The target was a MarR family winged helix-turn-helix transcriptional regulator from Bacillaceae: MIKLIRSLGLHQPGQTPCGQPISISEAHTIMEIQLRGEVTQFNLTQILNLKKSTVSRLVQQLEKKEWVNRETSPKDQRMKILRLSEKGEKVAQRLDTSRIEKFNSILANIPENRHKEVIVGLELLIHAITSTNE

The starting design was a 71-residue minibinder: MSSIVRVIKWGILLGKSPKEIYKELEKNYGDSDKRKLLRDAIEFVRSAKNPYDLFDALAVFLFVLKYLSEN

Predicted starting complex, target first:
Amino acid sequence: MIKLIRSLGLHQPGQTPCGQPISISEAHTIMEIQLRGEVTQFNLTQILNLKKSTVSRLVQQLEKKEWVNRETSPKDQRMKILRLSEKGEKVAQRLDTSRIEKFNSILANIPENRHKEVIVGLELLIHAITSTNE
Amino acid sequence: MSSIVRVIKWGILLGKSPKEIYKELEKNYGDSDKRKLLRDAIEFVRSAKNPYDLFDALAVFLFVLKYLSEN
Repeated sequence: MIKLIRSLGLHQPGQTPCGQPISISEAHTIMEIQLRGEVTQFNLTQILNLKKSTVSRLVQQLEKKEWVNRETSPKDQRMKILRLSEKGEKVAQRLDTSRIEKFNSILANIPENRHKEVIVGLELLIHAITSTNE
Repeated sequence: MSSIVRVIKWGILLGKSPKEIYKELEKNYGDSDKRKLLRDAIEFVRSAKNPYDLFDALAVFLFVLKYLSEN
């Protein structure tokens, strides 16, 4: 079990796929902003379920890295709108691509004529998981 | 999908150790209901629509089982 969990994580030492360090909170935030296109900083606190002070510090870090741009809303001067910068969009795309590449590299270590067996096994496991304690 | 499940997902995908992921969870989500965490992990598995999302969901589910068994 522990060995399988470690293998599923595809642990690799080093920095981010983009070559800059990225924390768990930073990755989560970037992907939530990418999904929505833009968000208010207030809505981001709700989305992340974090304290306002924590989100404020996180946004400042992301602005310093030039991954997030912050603008005052034309509708309300107290409201801050967050968008990914061009650099931030590339970080988000690289996180997505890296995830897919890791999965495909795992499949590449399995003979192609056995990939269907793997998918069937995963479907059985999903059924077992989703039927327990419903 | 809950914020805790997404934090675990990105911790795994970024190659963070279980200890680093545990620290992140305790720092920002330490009062979370353990039963709700398990339900959210199961729902993440149920909602997967493609092999890539399924791989993520299974990794998260196994991590959650380990985390709850140790805490």

The site was largely helical. The binder's first two helices met the target around Ile24, His28, Glu32 and the Leu48 to Leu50 stretch. Its third and fourth covered a hydrophobic surface including target Phe103, Ile106 and Ile126, with Arg99 at the edge. All structures and binding effects here were computed, not measured. Each design was compared with its parent, the best design up to that point.

The first design combined I12A and K66L. Binder Ile12 had grazed target Leu8 and Gly9, and Lys66 had rested against target Ile5. The predicted effect was much weaker binding. Ala12 reached target Leu10 and Leu66 kept Ile5, while binder Tyr29 lost target Leu50. These modest changes did not explain so large a drop.

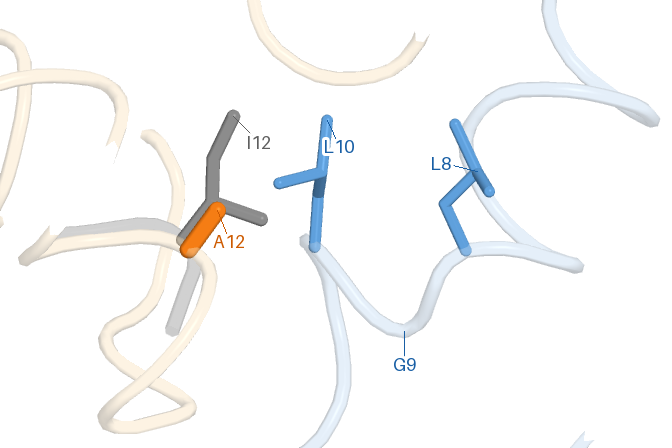
I12A beside target Leu8, Gly9 and Leu10, with the old side chain gray, the new one orange and target residues blue. Throughout, dashed lines are the polar contacts of just the one model drawn; only those that persist from model to model count as bonds in the text.

Next came S3A and L13I in the first helix. Ser3 had hydrogen-bonded to the target backbone at Ile47 and Leu48, and Leu13 had lain against target Arg99. The result was a tighter predicted binder, which became the parent. Ala3 sat against Leu48, Ile13 kept Arg99, and binder Leu14 gained target Ala27. Nonpolar contact may have repaid the lost hydrogen bonding, though neither substitution was tested alone.

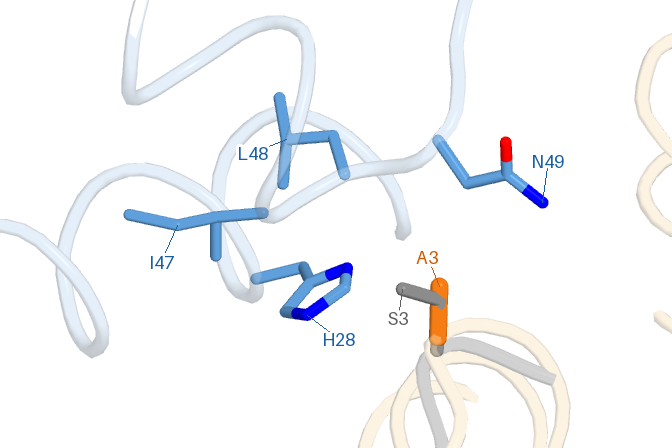
S3A with target His28, Ile47, Leu48 and Asn49.

R46K replaced a third-helix arginine that touched target Thr130 and hydrogen-bonded to its backbone. This variant showed about the same predicted binding and was not kept. Lysine held the contact without the hydrogen bond, suggesting that the bond contributed little.

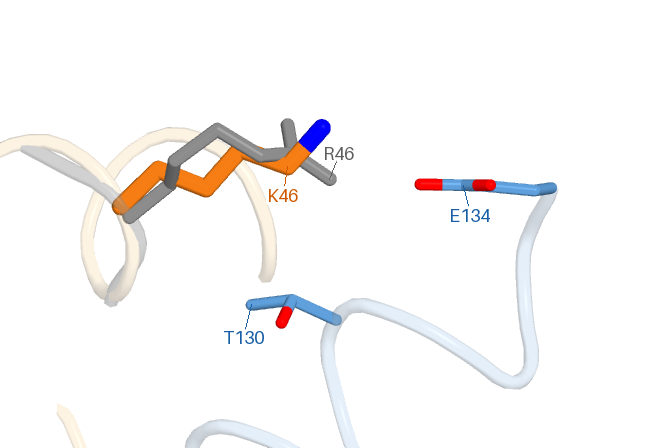
R46K with target Thr130 and Glu134.

N28Y was paired with D53E. Asn28 had touched target Leu50, and Asp53 had formed a salt bridge with target Arg99. The model marked this as a far worse binder. Tyr28 met target Asn49 and Leu50, but binder Tyr29 lost its hold on that stretch, and Glu53 made no lasting contact. The new ring may have displaced its neighbor, and the longer acid apparently missed Arg99.

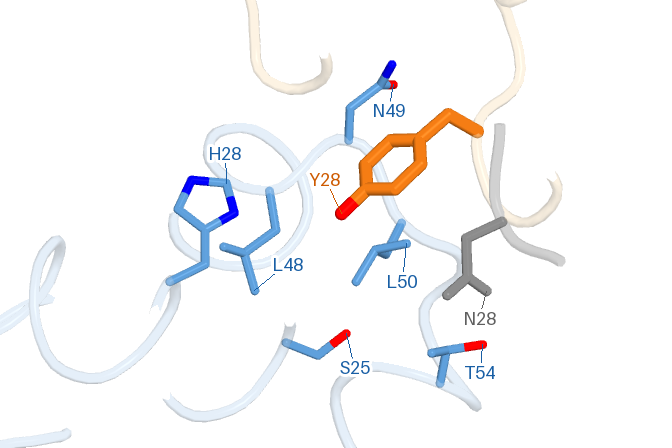
N28Y with target Ser25, His28, Leu48, Asn49, Leu50 and Thr54.

L14Q changed a leucine nestled among target Ile22, Ile24 and Ala27. Introducing it decreased the predicted affinity. Gln14 hydrogen-bonded to the target backbone at Ile22 and Ser23, but kept only Ala27 of its nonpolar partners. Those bonds probably could not repay the cost of putting an amide in a greasy patch.

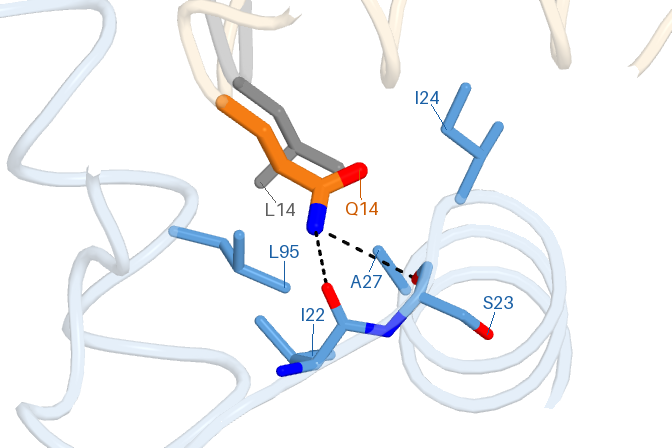
L14Q with target Ile22, Ser23, Ile24, Ala27 and Leu95.

V7I, I42Q, F55H and L65V came together. On the target, Val7 had touched Ile24 and His28, Ile42 had touched Ile129, and Phe55 had met Leu8, Phe103 and Ile106; Leu65 had no regular partner. The computed effect was weaker binding. The binder moved, with Gln42 hydrogen-bonding to target Glu123 and His127, and His55 leaving its old partners for Ile100 and Leu107. Polar groups may have suited this hydrophobic face poorly.

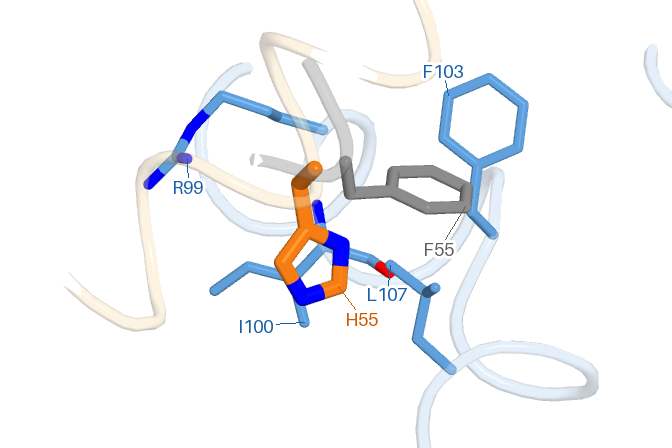
F55H with target Arg99, Ile100, Phe103 and Leu107, the old binder overlaid on the new pose.

Another design carried E20D, I42L, D53L and F55I. Glu20 had brushed target Ile24, while Ile42, Asp53 and Phe55 had engaged target Ile129, Arg99 and the Phe103 patch, respectively. It came out a looser binder in the model. Leu42 moved to target Thr130 and Asn133, Leu53 could not form the salt bridge, and Ile55 lost target Ile106. Either loss could have contributed.

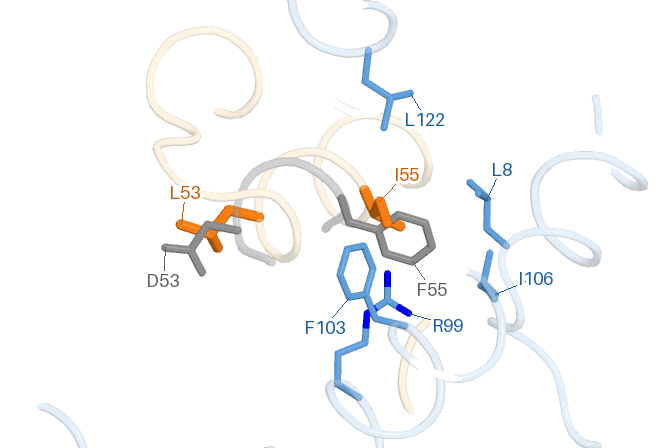
F55I and D53L with target Leu8, Arg99, Phe103, Ile106 and Leu122.

G15I and S17L, both in a loop with little target contact, were combined with V45L and L62Y. Val45 had met target Ile126, Ile129 and Thr130, and Leu62 had met target Met1, Leu4 and Ile5. The variant showed sharply reduced predicted binding. Leu45 only skimmed Ile129, and the other three found no stable partner. The larger side chains may not have fitted, and replacing glycine may have strained the loop.

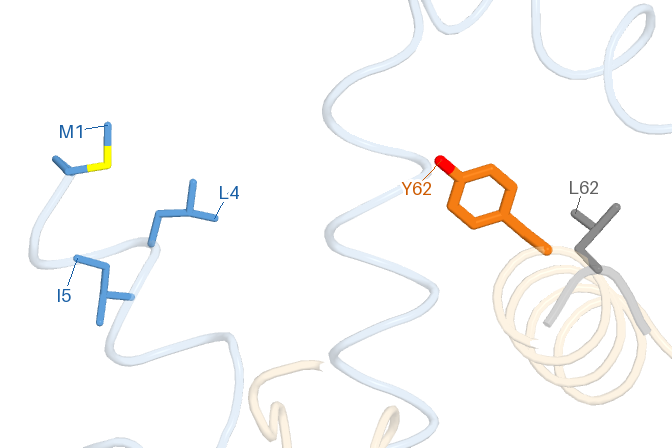
L62Y with target Met1, Leu4 and Ile5.

N28D put a charge on the second-helix residue that touched target Leu50. This was probably a better binder, according to the model, and it became the parent. Asp28 kept Leu50, while binder Arg6 gained hydrogen bonds to target His28 and the Ile47 backbone. With no new salt bridge at position 28, the benefit may have been indirect.

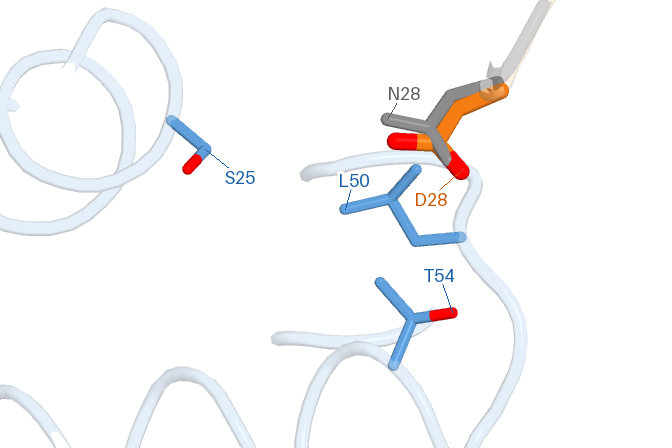
N28D with target Ser25, Leu50 and Thr54.

E24L replaced a glutamate lying against target Ile24. Introducing it left the predicted affinity about unchanged, so the parent stayed. Leu24 made the same contact, suggesting that the glutamate's carbon chain had been enough. Binder Arg6 lost its new hydrogen bonds with no net penalty, so they were unlikely to be the whole explanation for N28D.

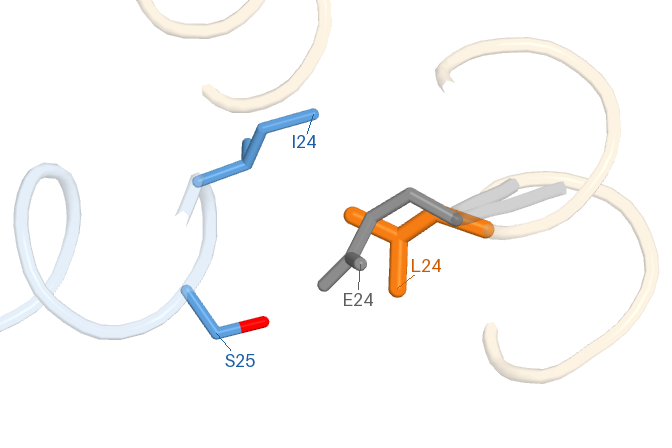
E24L with target Ile24 and Ser25.

V7F and F55L were then combined. Val7 had touched target Ile24 and His28, and Phe55 had touched target Phe103 and Ile106. Binding was expected to be neither stronger nor weaker, and the pair was set aside. Phe7 met Ile24 and Ser25, and binder Ile21 also reached Ile24, while Leu55 kept only Phe103. Gains and losses may have canceled.

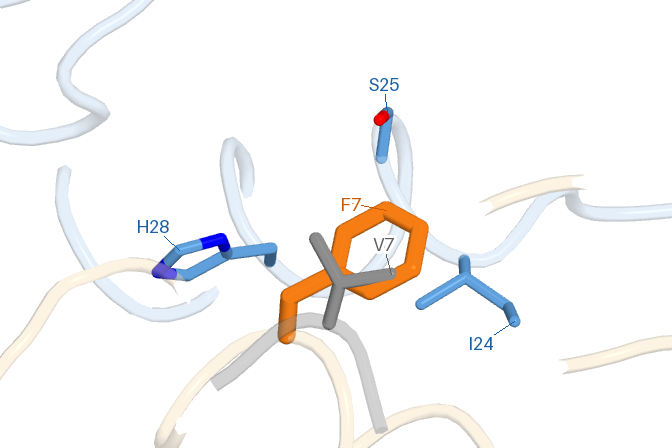
V7F with target Ile24, Ser25 and His28.

R6E, K9M, P18S and D28N followed. Arg6 had formed a salt bridge with target Glu32 and hydrogen bonds with His28 and Ile47. Asp28 had touched target Leu50, and Lys9 and Pro18 had no persistent partners. The result was a looser predicted binder. Glu6 kept His28 but put a negative charge beside Glu32. Repulsion was a plausible cause, although the design also undid N28D.

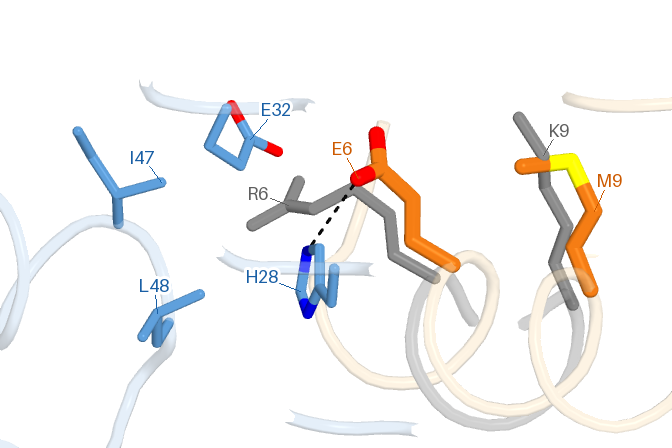
R6E and K9M with target His28, Glu32, Ile47 and Leu48.

R6K and D56E preserved the charges of two residues that formed salt bridges with target Glu32 and Arg99, respectively. The variant showed essentially unchanged predicted binding and was not adopted. Both bridges survived, though Lys6 lacked arginine's hydrogen bonds. Charge seemed to matter more than exact shape here.

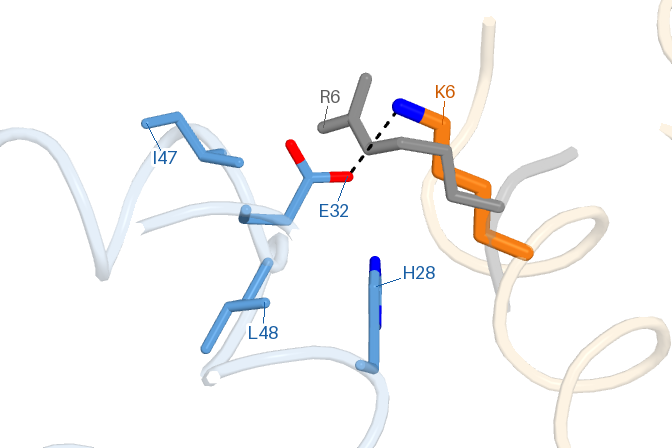
R6K with target His28, Glu32, Ile47 and Leu48.

I13T, Y29R, Y52I and F55R were made together. On the target, Ile13 had touched Arg99, Tyr29 had held Leu48 to Leu50, Tyr52 had met Ile100 and Phe103, and Phe55 had met Phe103 and Ile106. The model judged this a worse binder. The binder settled differently, with Thr13 moving to target Ser98, Arg29 keeping the tyrosine's contacts and Ile52 adding Arg99. Arg55 brought positive charge onto a hydrophobic patch beside target Lys102, a possible liability.

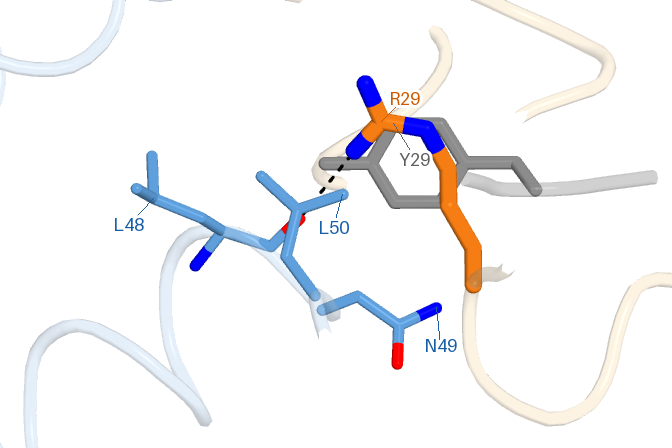
Y29R with target Leu48, Asn49 and Leu50, the old binder overlaid on the new pose.

K9M and A59E changed two residues that lacked lasting target contacts in the parent. Introducing them left the computed affinity about where it was, and the parent stood. Met9 found no partner, while Glu59 formed a salt bridge with target Lys102. Binder Arg6 lost its hydrogen bonds, which may have offset any gain.

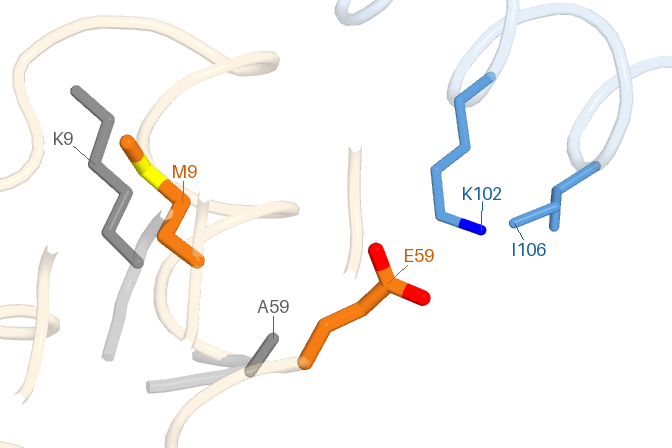
A59E and K9M with target Lys102 and Ile106.

A3V, V45A, R46Q and D56Q came next. On the target, Ala3 had touched Leu48, Val45 had met Ile126 and Thr130, Arg46 had touched Thr130, and Asp56 had paired with Arg99. The predicted effect was that binding weakened. Val3 added target Asn49, but Ala45 lost Thr130 and Gln56 only brushed Arg99. The missing salt bridge and thinner packing were both plausible causes.

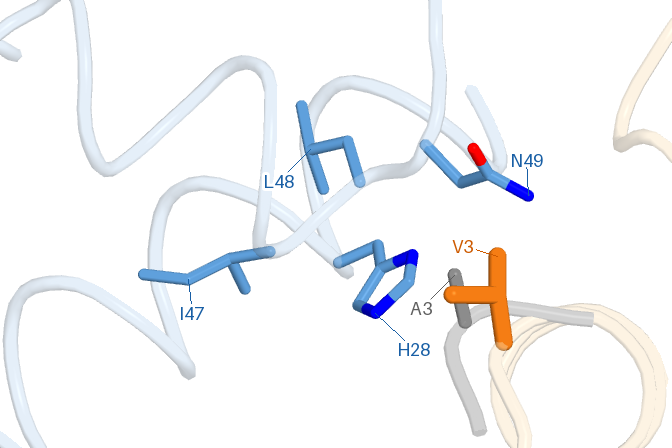
A3V with target His28, Ile47, Leu48 and Asn49.

D28N was combined with F55L, D56H and F61Y. The old residues had engaged target Leu50, the Phe103 patch, Arg99 and Ile129, respectively. This was predicted to bind more loosely than the parent. Asn28 and Tyr61 kept their partners, and Leu55 traded target Ile106 for Leu8. His56 hydrogen-bonded to the Leu8 backbone and touched Arg99 without a salt bridge. Removing two acids may have been the cost.

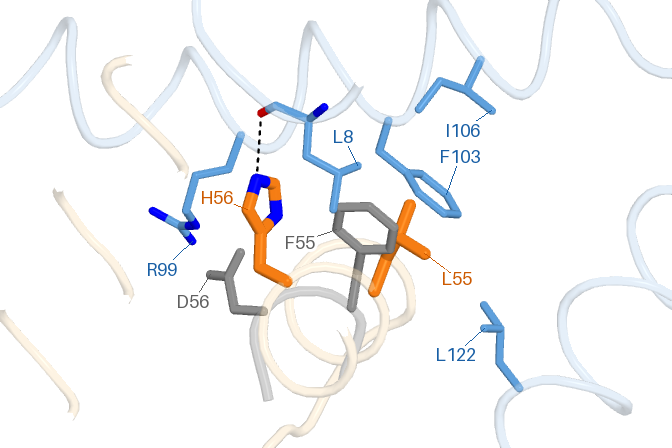
F55L and D56H with target Leu8, Arg99, Phe103, Ile106 and Leu122.

V7F, Y52M, F55L and A59E were also tried as a set. Val7 had touched target Ile24 and His28, Tyr52 and Phe55 had flanked target Phe103, and Ala59 had been unpartnered. The variant showed improved predicted binding and was kept. The binder repositioned, with Phe7 against target Ile24 and Ser25, Met52 across Arg99, Ile100 and Phe103, Leu55 on Phe103 and Leu122, and Glu59 paired with Lys102. Only Y52M had not already appeared in a neutral design. The flexible methionine may have helped the others fit, but it was never isolated.

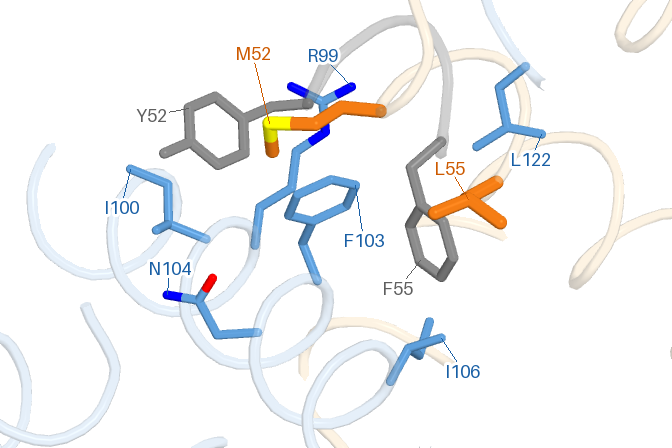
Y52M and F55L with target Arg99, Ile100, Phe103, Asn104, Ile106 and Leu122.

That design was the best overall, with a confidently modeled interface and far better predicted binding than the start. It carried S3A, V7F, L13I, N28D, Y52M, F55L and A59E: MSAIVRFIKWGIILGKSPKEIYKELEKDYGDSDKRKLLRDAIEFVRSAKNPMDLLDALEVFLFVLKYLSEN

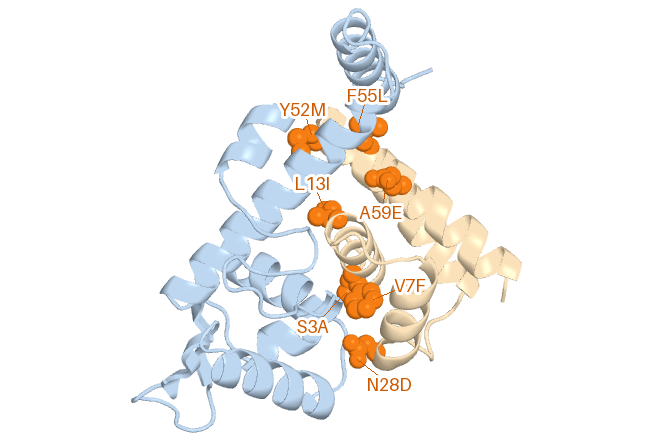
The final complex, target pale blue and binder pale orange, with side chains that differ from the start as orange spheres.

The predictions favored a binder that covered two hydrophobic areas. Around target Ile22, Ile24 and Ala27, that meant leucine at binder position 14, with valine or phenylalanine at 7. Around target Phe103 and Leu122, it meant nonpolar residues at 52 and 55, with methionine and leucine in the best design. Binder Trp10, never varied, lay against target His28, Met31 and Leu95, while Ala3 and Tyr29 held the Leu48 region.

Around those patches, the predictions favored complementary charge: a positive residue at binder position 6 for target Glu32, and Asp53 plus an acid at 56 for target Arg99. Glu59 could pair with target Lys102, and aspartate outperformed asparagine at binder position 28.

The clearest thing to avoid was glutamine in place of binder Leu14. Designs with an acid at 6, polar residues at 55, a lost bridge to target Arg99, or added bulk at 28, 45 and 62 also fared worse in the model, though always alongside other substitutions.